Target, the phosphocarrier protein HPr: MVEKTITINNELGLHARPAALFVQACGKYKSDIYIEKGDNKVNAKSIMGIMALGVYQGEEIKIIASGYDEEDALKGITEFLENLK

Starting design, a helical minibinder of 81 residues: MSLIDKFAEATEILLDALEQGASVKTLQKLFREHIRLSKKIDKADVSKETKRRFKENLKKVDDRILNNLSGDKIVAILEND

Computed backbone of the complex, before any changes:
Amino acid sequence: MVEKTITINNELGLHARPAALFVQACGKYKSDIYIEKGDNKVNAKSIMGIMALGVYQGEEIKIIASGYDEEDALKGITEFLENLK
Amino acid sequence: MSLIDKFAEATEILLDALEQGASVKTLQKLFREHIRLSKKIDKADVSKETKRRFKENLKKVDDRILNNLSGDKIVAILEND
Repeated sequence: MVEKTITINNELGLHARPAALFVQACGKYKSDIYIEKGDNKVNAKSIMGIMALGVYQGEEIKIIASGYDEEDALKGITEFLENLK
Repeated sequence: MSLIDKFAEATEILLDALEQGASVKTLQKLFREHIRLSKKIDKADVSKETKRRFKENLKKVDDRILNNLSGDKIVAILEND
């Protein structure tokens, strides 16, 4: 299991189109992937969970990956979020 | 009705609408209500059982849309008109 904390800087956060693209990016990996904000943790491959979590610009989230490709997943997802517009 | 009961009802209405091939406009309305309720539950201090029911209902909707709809349709349904 690996994890990293990231600040979301894009204007829309993880809503609508950014959320759909994020879920698609997470789907490339076989690892279980979670997003944690405060006390709430959701399946990162769940678009309805991401929408319910409500991640806005400027918020910190923790990405948690667990599986055989967990390091690739964490790296790829971090890169996706850093380049998110 | 409790918040989780309202959410479960909203889930079933949404799943029925998806199965029946409701219009994009109808689905947008139902998804907006579903998301509104889910945000309230996510922010509330709720019991372990309520959290379990919440996740179960989210999974039902995720399974239906991710297995049956294209990415473009999912984005269209989640955007405001």

The site is a mostly helical face of HPr with a hydrophobic patch made of Ile47, Met48, Met51 and Ala52. Binder helices 2 and 3 surround HPr Met48 with Phe31, Ile35, Leu58, Val61 and Asp62. On binder helix 4, Val75 lies against HPr Arg17 and Leu78 against HPr Ile47.

All structures and binding effects here are computed by a predictive model, not measured. Each step tests a binder substitution against the baseline, the best design up to that point.

Step 1 changes Lys39 to Gly, removing a helix 2 side chain that rests on HPr Ala52. Predicted affinity is lower. The variant cannot be placed on HPr with confidence, so its contacts are unknown. Glycine has no side chain to offer and may also loosen the helix.

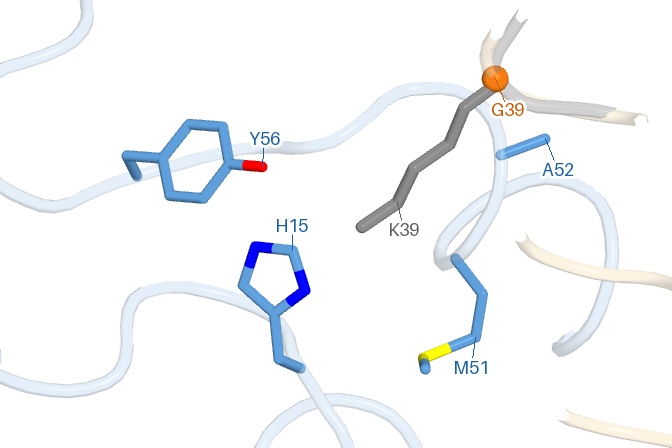
Lys39 to Gly, laid onto the baseline pose near HPr Met51 and Ala52, with the old side chain gray, the new residue orange and target residues blue. Each close-up shows one of several predicted models, with close polar atoms joined by dashes; the description keeps to bonds found in a majority of the models.

Step 2 takes Lys39 to Ser, putting a small polar group in place of the chain that reaches HPr Ala52. This variant ranks worse. Its pose is also uncertain, and lost packing against Ala52 is only a possible cause.

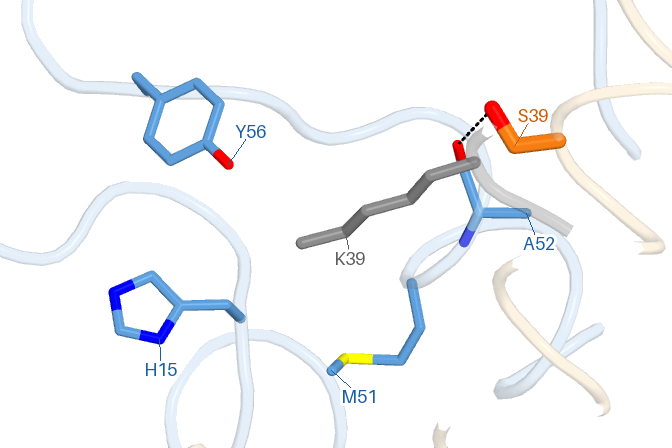
Lys39 to Ser, with HPr His15, Met51, Ala52 and Tyr56.

In step 3, Lys39 to Tyr gives the same neighbor of HPr Ala52 an aromatic ring. The substitution is predicted to diminish binding. Again no reliable pose emerges. A rigid ring may fit poorly here, but there are no contacts to confirm it.

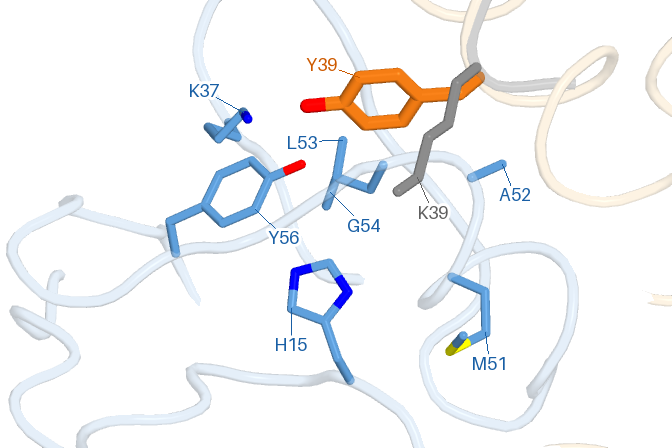
Lys39 to Tyr, laid onto the baseline pose near HPr Met51, Ala52, Leu53 and Tyr56.

Step 4, Ile35 to Val, shortens a helix 2 residue that touches HPr Met48 and Met51. The modelled interaction gets weaker, and the binder's placement becomes uncertain. Isoleucine's extra carbon probably helps fill the space beside the two methionines.

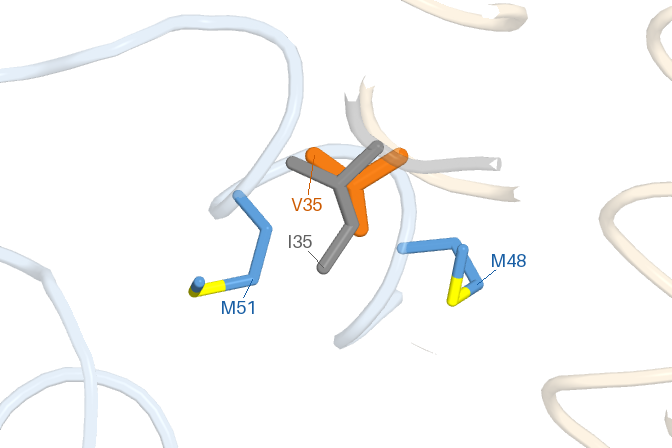
Ile35 to Val, beside HPr Met48 and Met51.

Step 5 tries Lys39 to Arg, keeping a long, positive side chain next to HPr Ala52. Predicted affinity is about the same, so the starting design remains the baseline. Arginine preserves the packing and hydrogen bonds to the backbone of HPr Met51 and Ala52. These bonds may do little more than replace bonds to water.

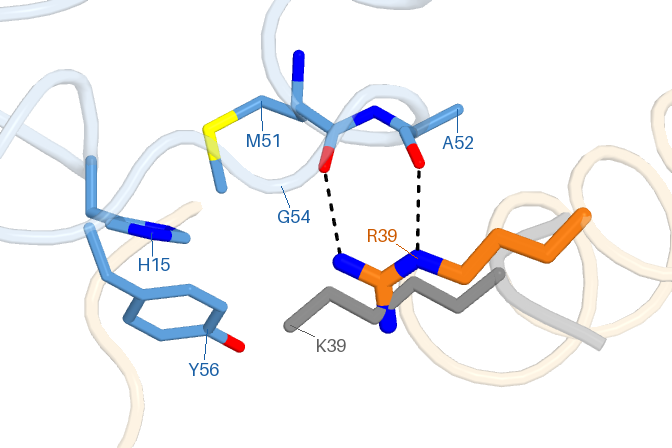
Lys39 to Arg, with HPr Met51, Ala52 and Gly54.

Step 6 changes Asp42 to Met on helix 2, where the aspartate only grazes HPr Asn40, Ala52 and Leu53. The variant ranks far better and becomes the baseline. Met42 settles against those same residues, while binder His34 gains contact with HPr Met48 and binder Ile65 loses HPr Ile47. A flexible, nonpolar chain likely suits this largely hydrophobic edge better than a short, charged one that is costly to strip of water.

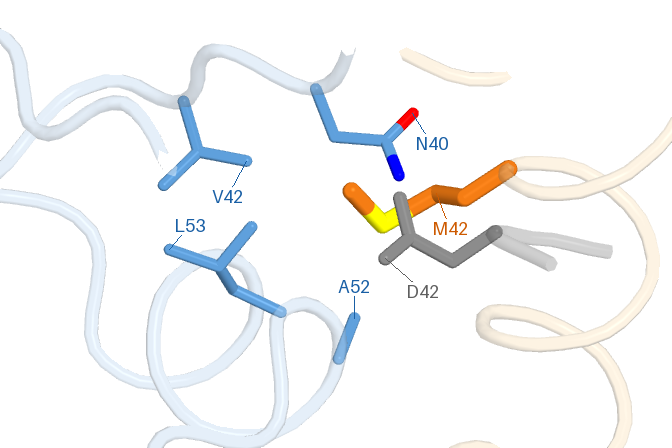
Asp42 to Met, with HPr Asn40, Val42, Ala52 and Leu53.

In step 7, Leu78 to Ile alters a helix 4 residue that now touches HPr Ala16, Ile47 and Met51. This is expected to hurt binding. Isoleucine keeps the same partners, and binder Ile65 regains HPr Ile47, so the contacts do not explain the drop.

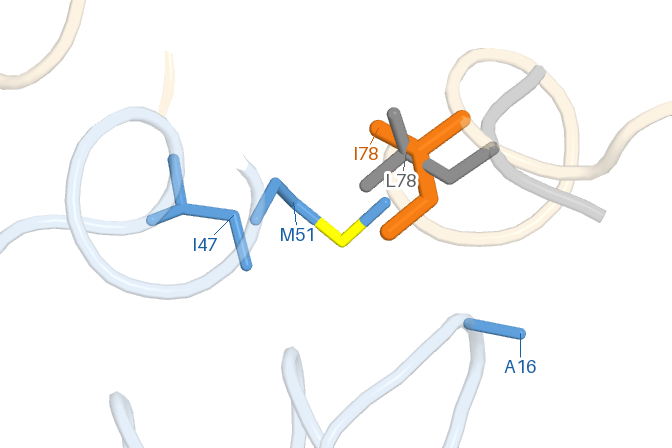
Leu78 to Ile, with HPr Ala16, Ile47 and Met51.

Step 8 is Asp62 to Glu on helix 3. The aspartate sits against HPr Ser46 and Met48, hydrogen bonding to the serine and to the methionine's backbone. Predicted affinity falls. Glutamate keeps these bonds and also reaches the backbone of HPr Ile47, but binder His34 and Ile35 lose HPr Met48, and binder Leu78 loses HPr Ala16. Accommodating the longer chain may disturb the surrounding packing.

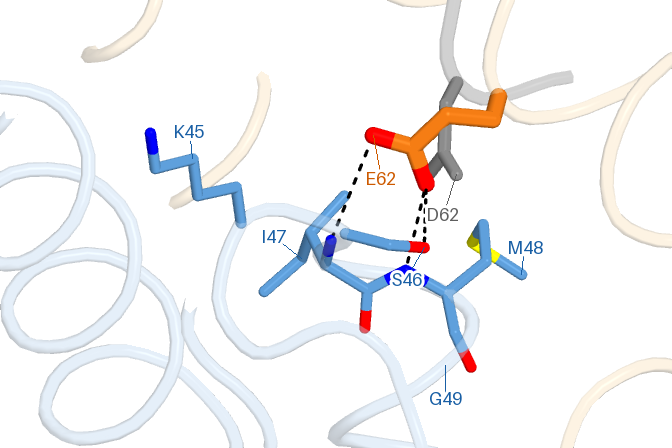
Asp62 to Glu, with HPr Ser46, Ile47 and Met48.

Step 9 changes Gly71 to Met at a helix 4 position that has no consistent contact with HPr. The modelled interaction gets much stronger, and Met71 joins Met42 in the baseline. The new side chain lies on HPr Ala20 and Gln24. Binder Ile65 and Leu66 also meet HPr Ile47, and binder Asp72 forms a salt bridge with HPr Arg17. The gain probably comes from covering more of the target, perhaps aided by a steadier helix once glycine is gone.

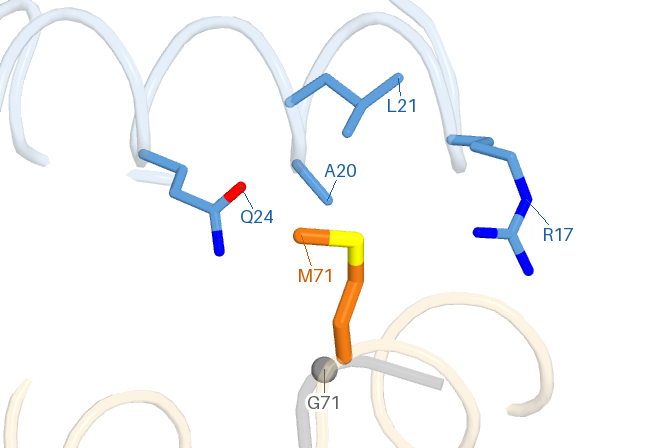
Gly71 to Met, with HPr Arg17, Ala20, Leu21 and Gln24.

Step 10, Asp72 to Gly, removes the binder's side of that salt bridge with HPr Arg17. The ranking hardly moves, and Asp72 stays. Glycine makes no lasting contact with the target, which suggests the bridge contributes little, as is common for charge pairs exposed to water.

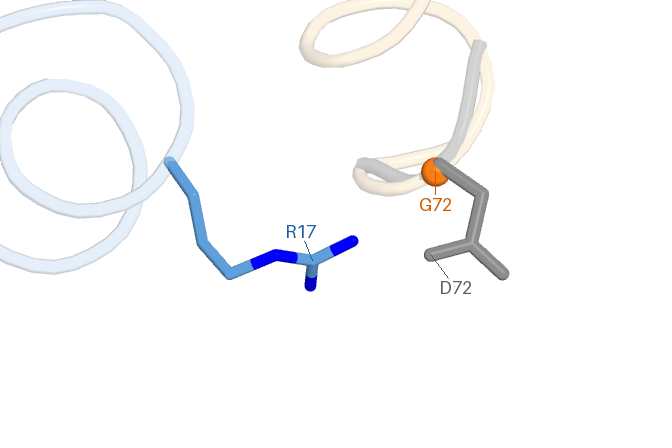
Asp72 to Gly, beside HPr Arg17.

Step 11 tests Leu78 to Ile on the baseline carrying Met71, where leucine touches HPr Ile47 and Met51. The variant ranks worse. Isoleucine holds both contacts and adds HPr Ala16, so lost partners are not the cause. Its branching next to the backbone may suit this helical position less well.

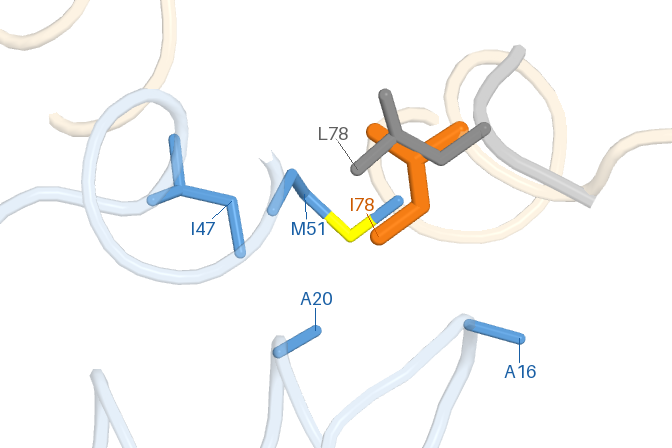
Leu78 to Ile, with HPr Ala16, Ala20, Ile47 and Met51.

In step 12, Ile65 to Phe enlarges a helix 3 residue that leans on HPr Ile47. Predicted affinity is lower. The ring only brushes Ile47, although binder helix 2 picks up contacts with the hydrophobic patch. Phenylalanine may be too bulky or too flat to sit where isoleucine does.

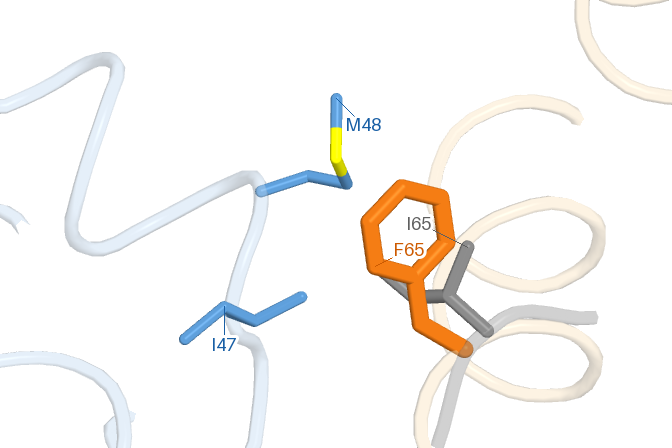
Ile65 to Phe, beside HPr Ile47 and Met48.

Step 13 changes Phe31 to His on helix 2, where the phenyl ring rests against HPr Met48. The modelled interaction weakens. Histidine still touches Met48, and other contacts appear, while binder Ile65 loses HPr Ile47. A plausible cause is the cost of placing a polar ring in nonpolar surroundings.

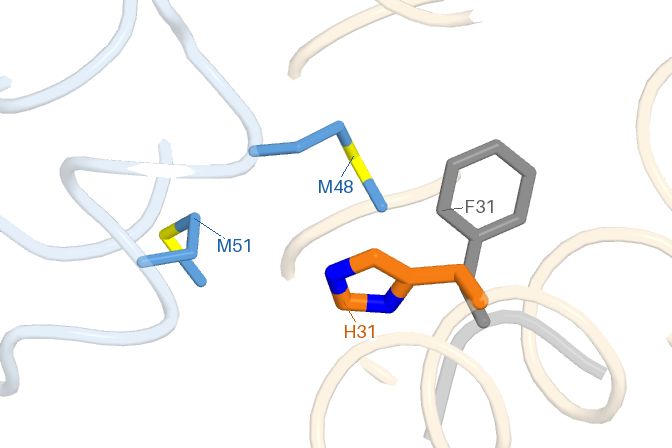
Phe31 to His, beside HPr Met48 and Met51.

Step 14 takes Leu78 to Met, putting an unbranched chain where leucine meets HPr Ile47 and Met51. The substitution is predicted to diminish binding. Both contacts survive, leaving the result without a clear explanation. Together with the isoleucine variants, it suggests that leucine's particular shape matters.

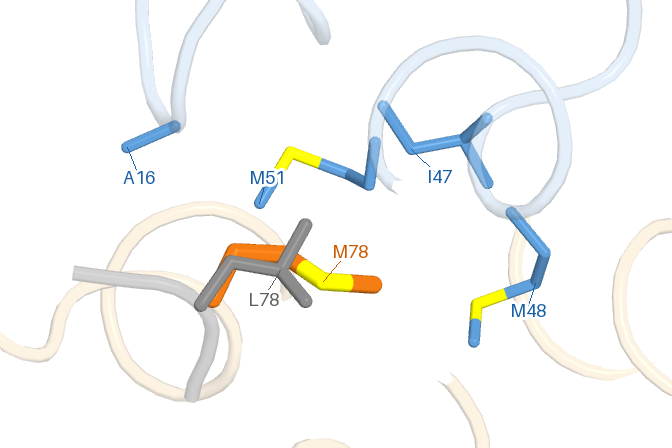
Leu78 to Met, with HPr Ala16, Ile47, Met48 and Met51.

Step 15 applies Lys39 to Arg to the current baseline, in which lysine still lies on HPr Ala52. Predicted binding is essentially unchanged, and lysine is kept. Arginine again bonds to the backbone of HPr Met51 and Ala52, apparently with no net benefit.

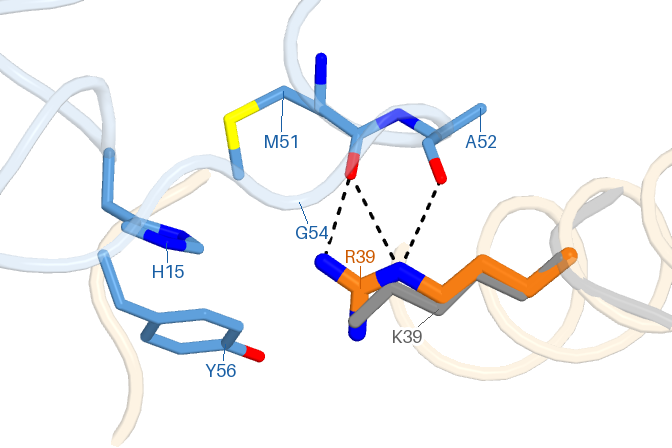
Lys39 to Arg, with HPr His15, Met51, Ala52 and Tyr56.

In step 16, Phe31 to Val swaps the ring on HPr Met48 for a small nonpolar side chain. Predicted affinity is higher, and Val31 enters the baseline. Valine scarcely reaches Met48. Binder His34 now touches that methionine and binder Leu78 regains HPr Ala16, while binder Asp62 and Ile65 stop packing against HPr Met48 and Ile47, respectively. These mixed changes give no clear cause, though less bulk may let the helices settle more comfortably.

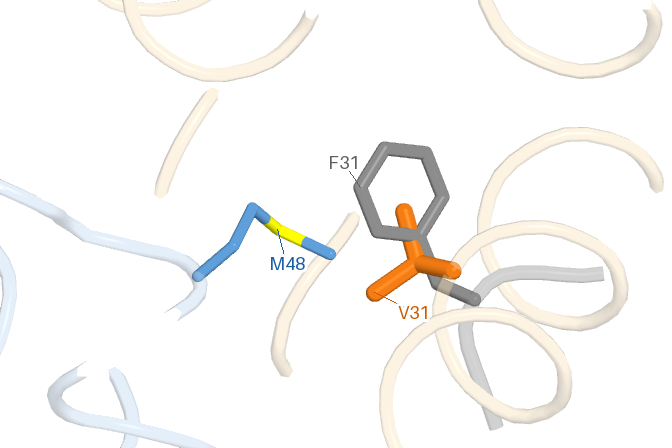
Phe31 to Val, beside HPr Met48.

Step 17 changes Lys39 to Thr, shortening the side chain that contacts HPr Ala52. The variant ranks about level with the baseline and is not carried forward. Threonine trades the packing for a hydrogen bond to the Ala52 backbone, which may compensate. Neither length nor positive charge therefore seems essential here, at least on this baseline.

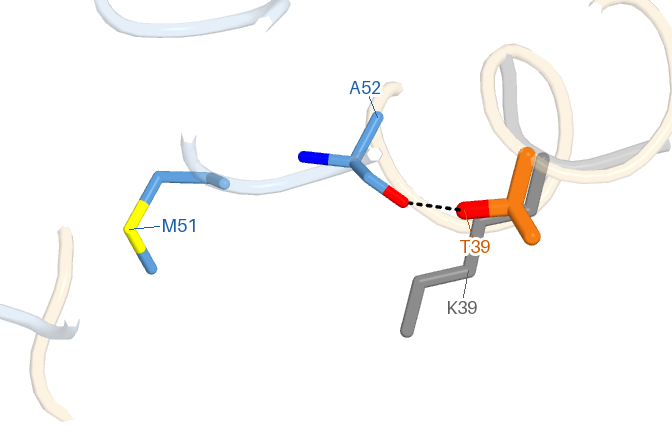
Lys39 to Thr, beside HPr Met51 and Ala52.

The best design combines Phe31 to Val, Asp42 to Met and Gly71 to Met. It ranks far better than the start, and its interface is predicted with confidence.

Its sequence: MSLIDKFAEATEILLDALEQGASVKTLQKLVREHIRLSKKIMKADVSKETKRRFKENLKKVDDRILNNLSMDKIVAILEND

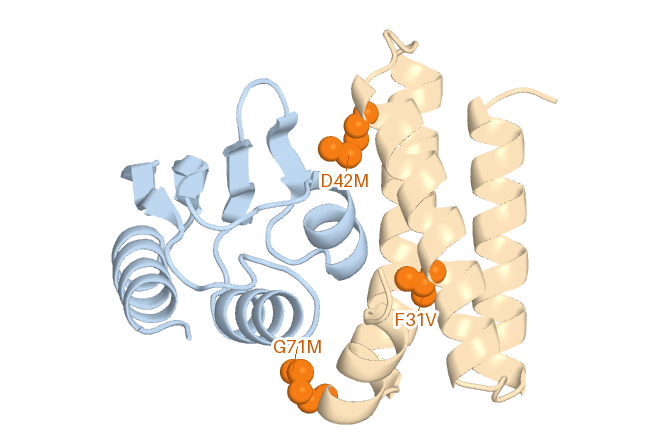
The final complex, with HPr pale blue, the binder pale orange and the side chains that differ from the start as orange spheres.

Against HPr, the predictions favor a binder that covers the patch around Ile47, Met48 and Met51 with well-fitted nonpolar side chains, here Ile35, Leu58, Val61, Leu66 and Leu78. The largest predicted gains come from extending that cover on both sides, with binder Met42 on HPr Asn40, Val42, Ala52 and Leu53, and binder Met71 on HPr Ala20, Leu21 and Gln24. Binder position 62 prefers the short aspartate for bonding to HPr Ser46 and the adjoining backbone, and position 31 does best with small, nonpolar valine. Extra hydrogen bonds from position 39 and the salt bridge from position 72 appear to add little.

The predictions argue against shortening binder Ile35, lengthening Asp62, placing histidine at 31 or phenylalanine at 65, and replacing Leu78 even with isoleucine or methionine. Position 39 accepts lysine, arginine or threonine, whereas glycine, serine and tyrosine, tested only on the starting design, are expected to hurt.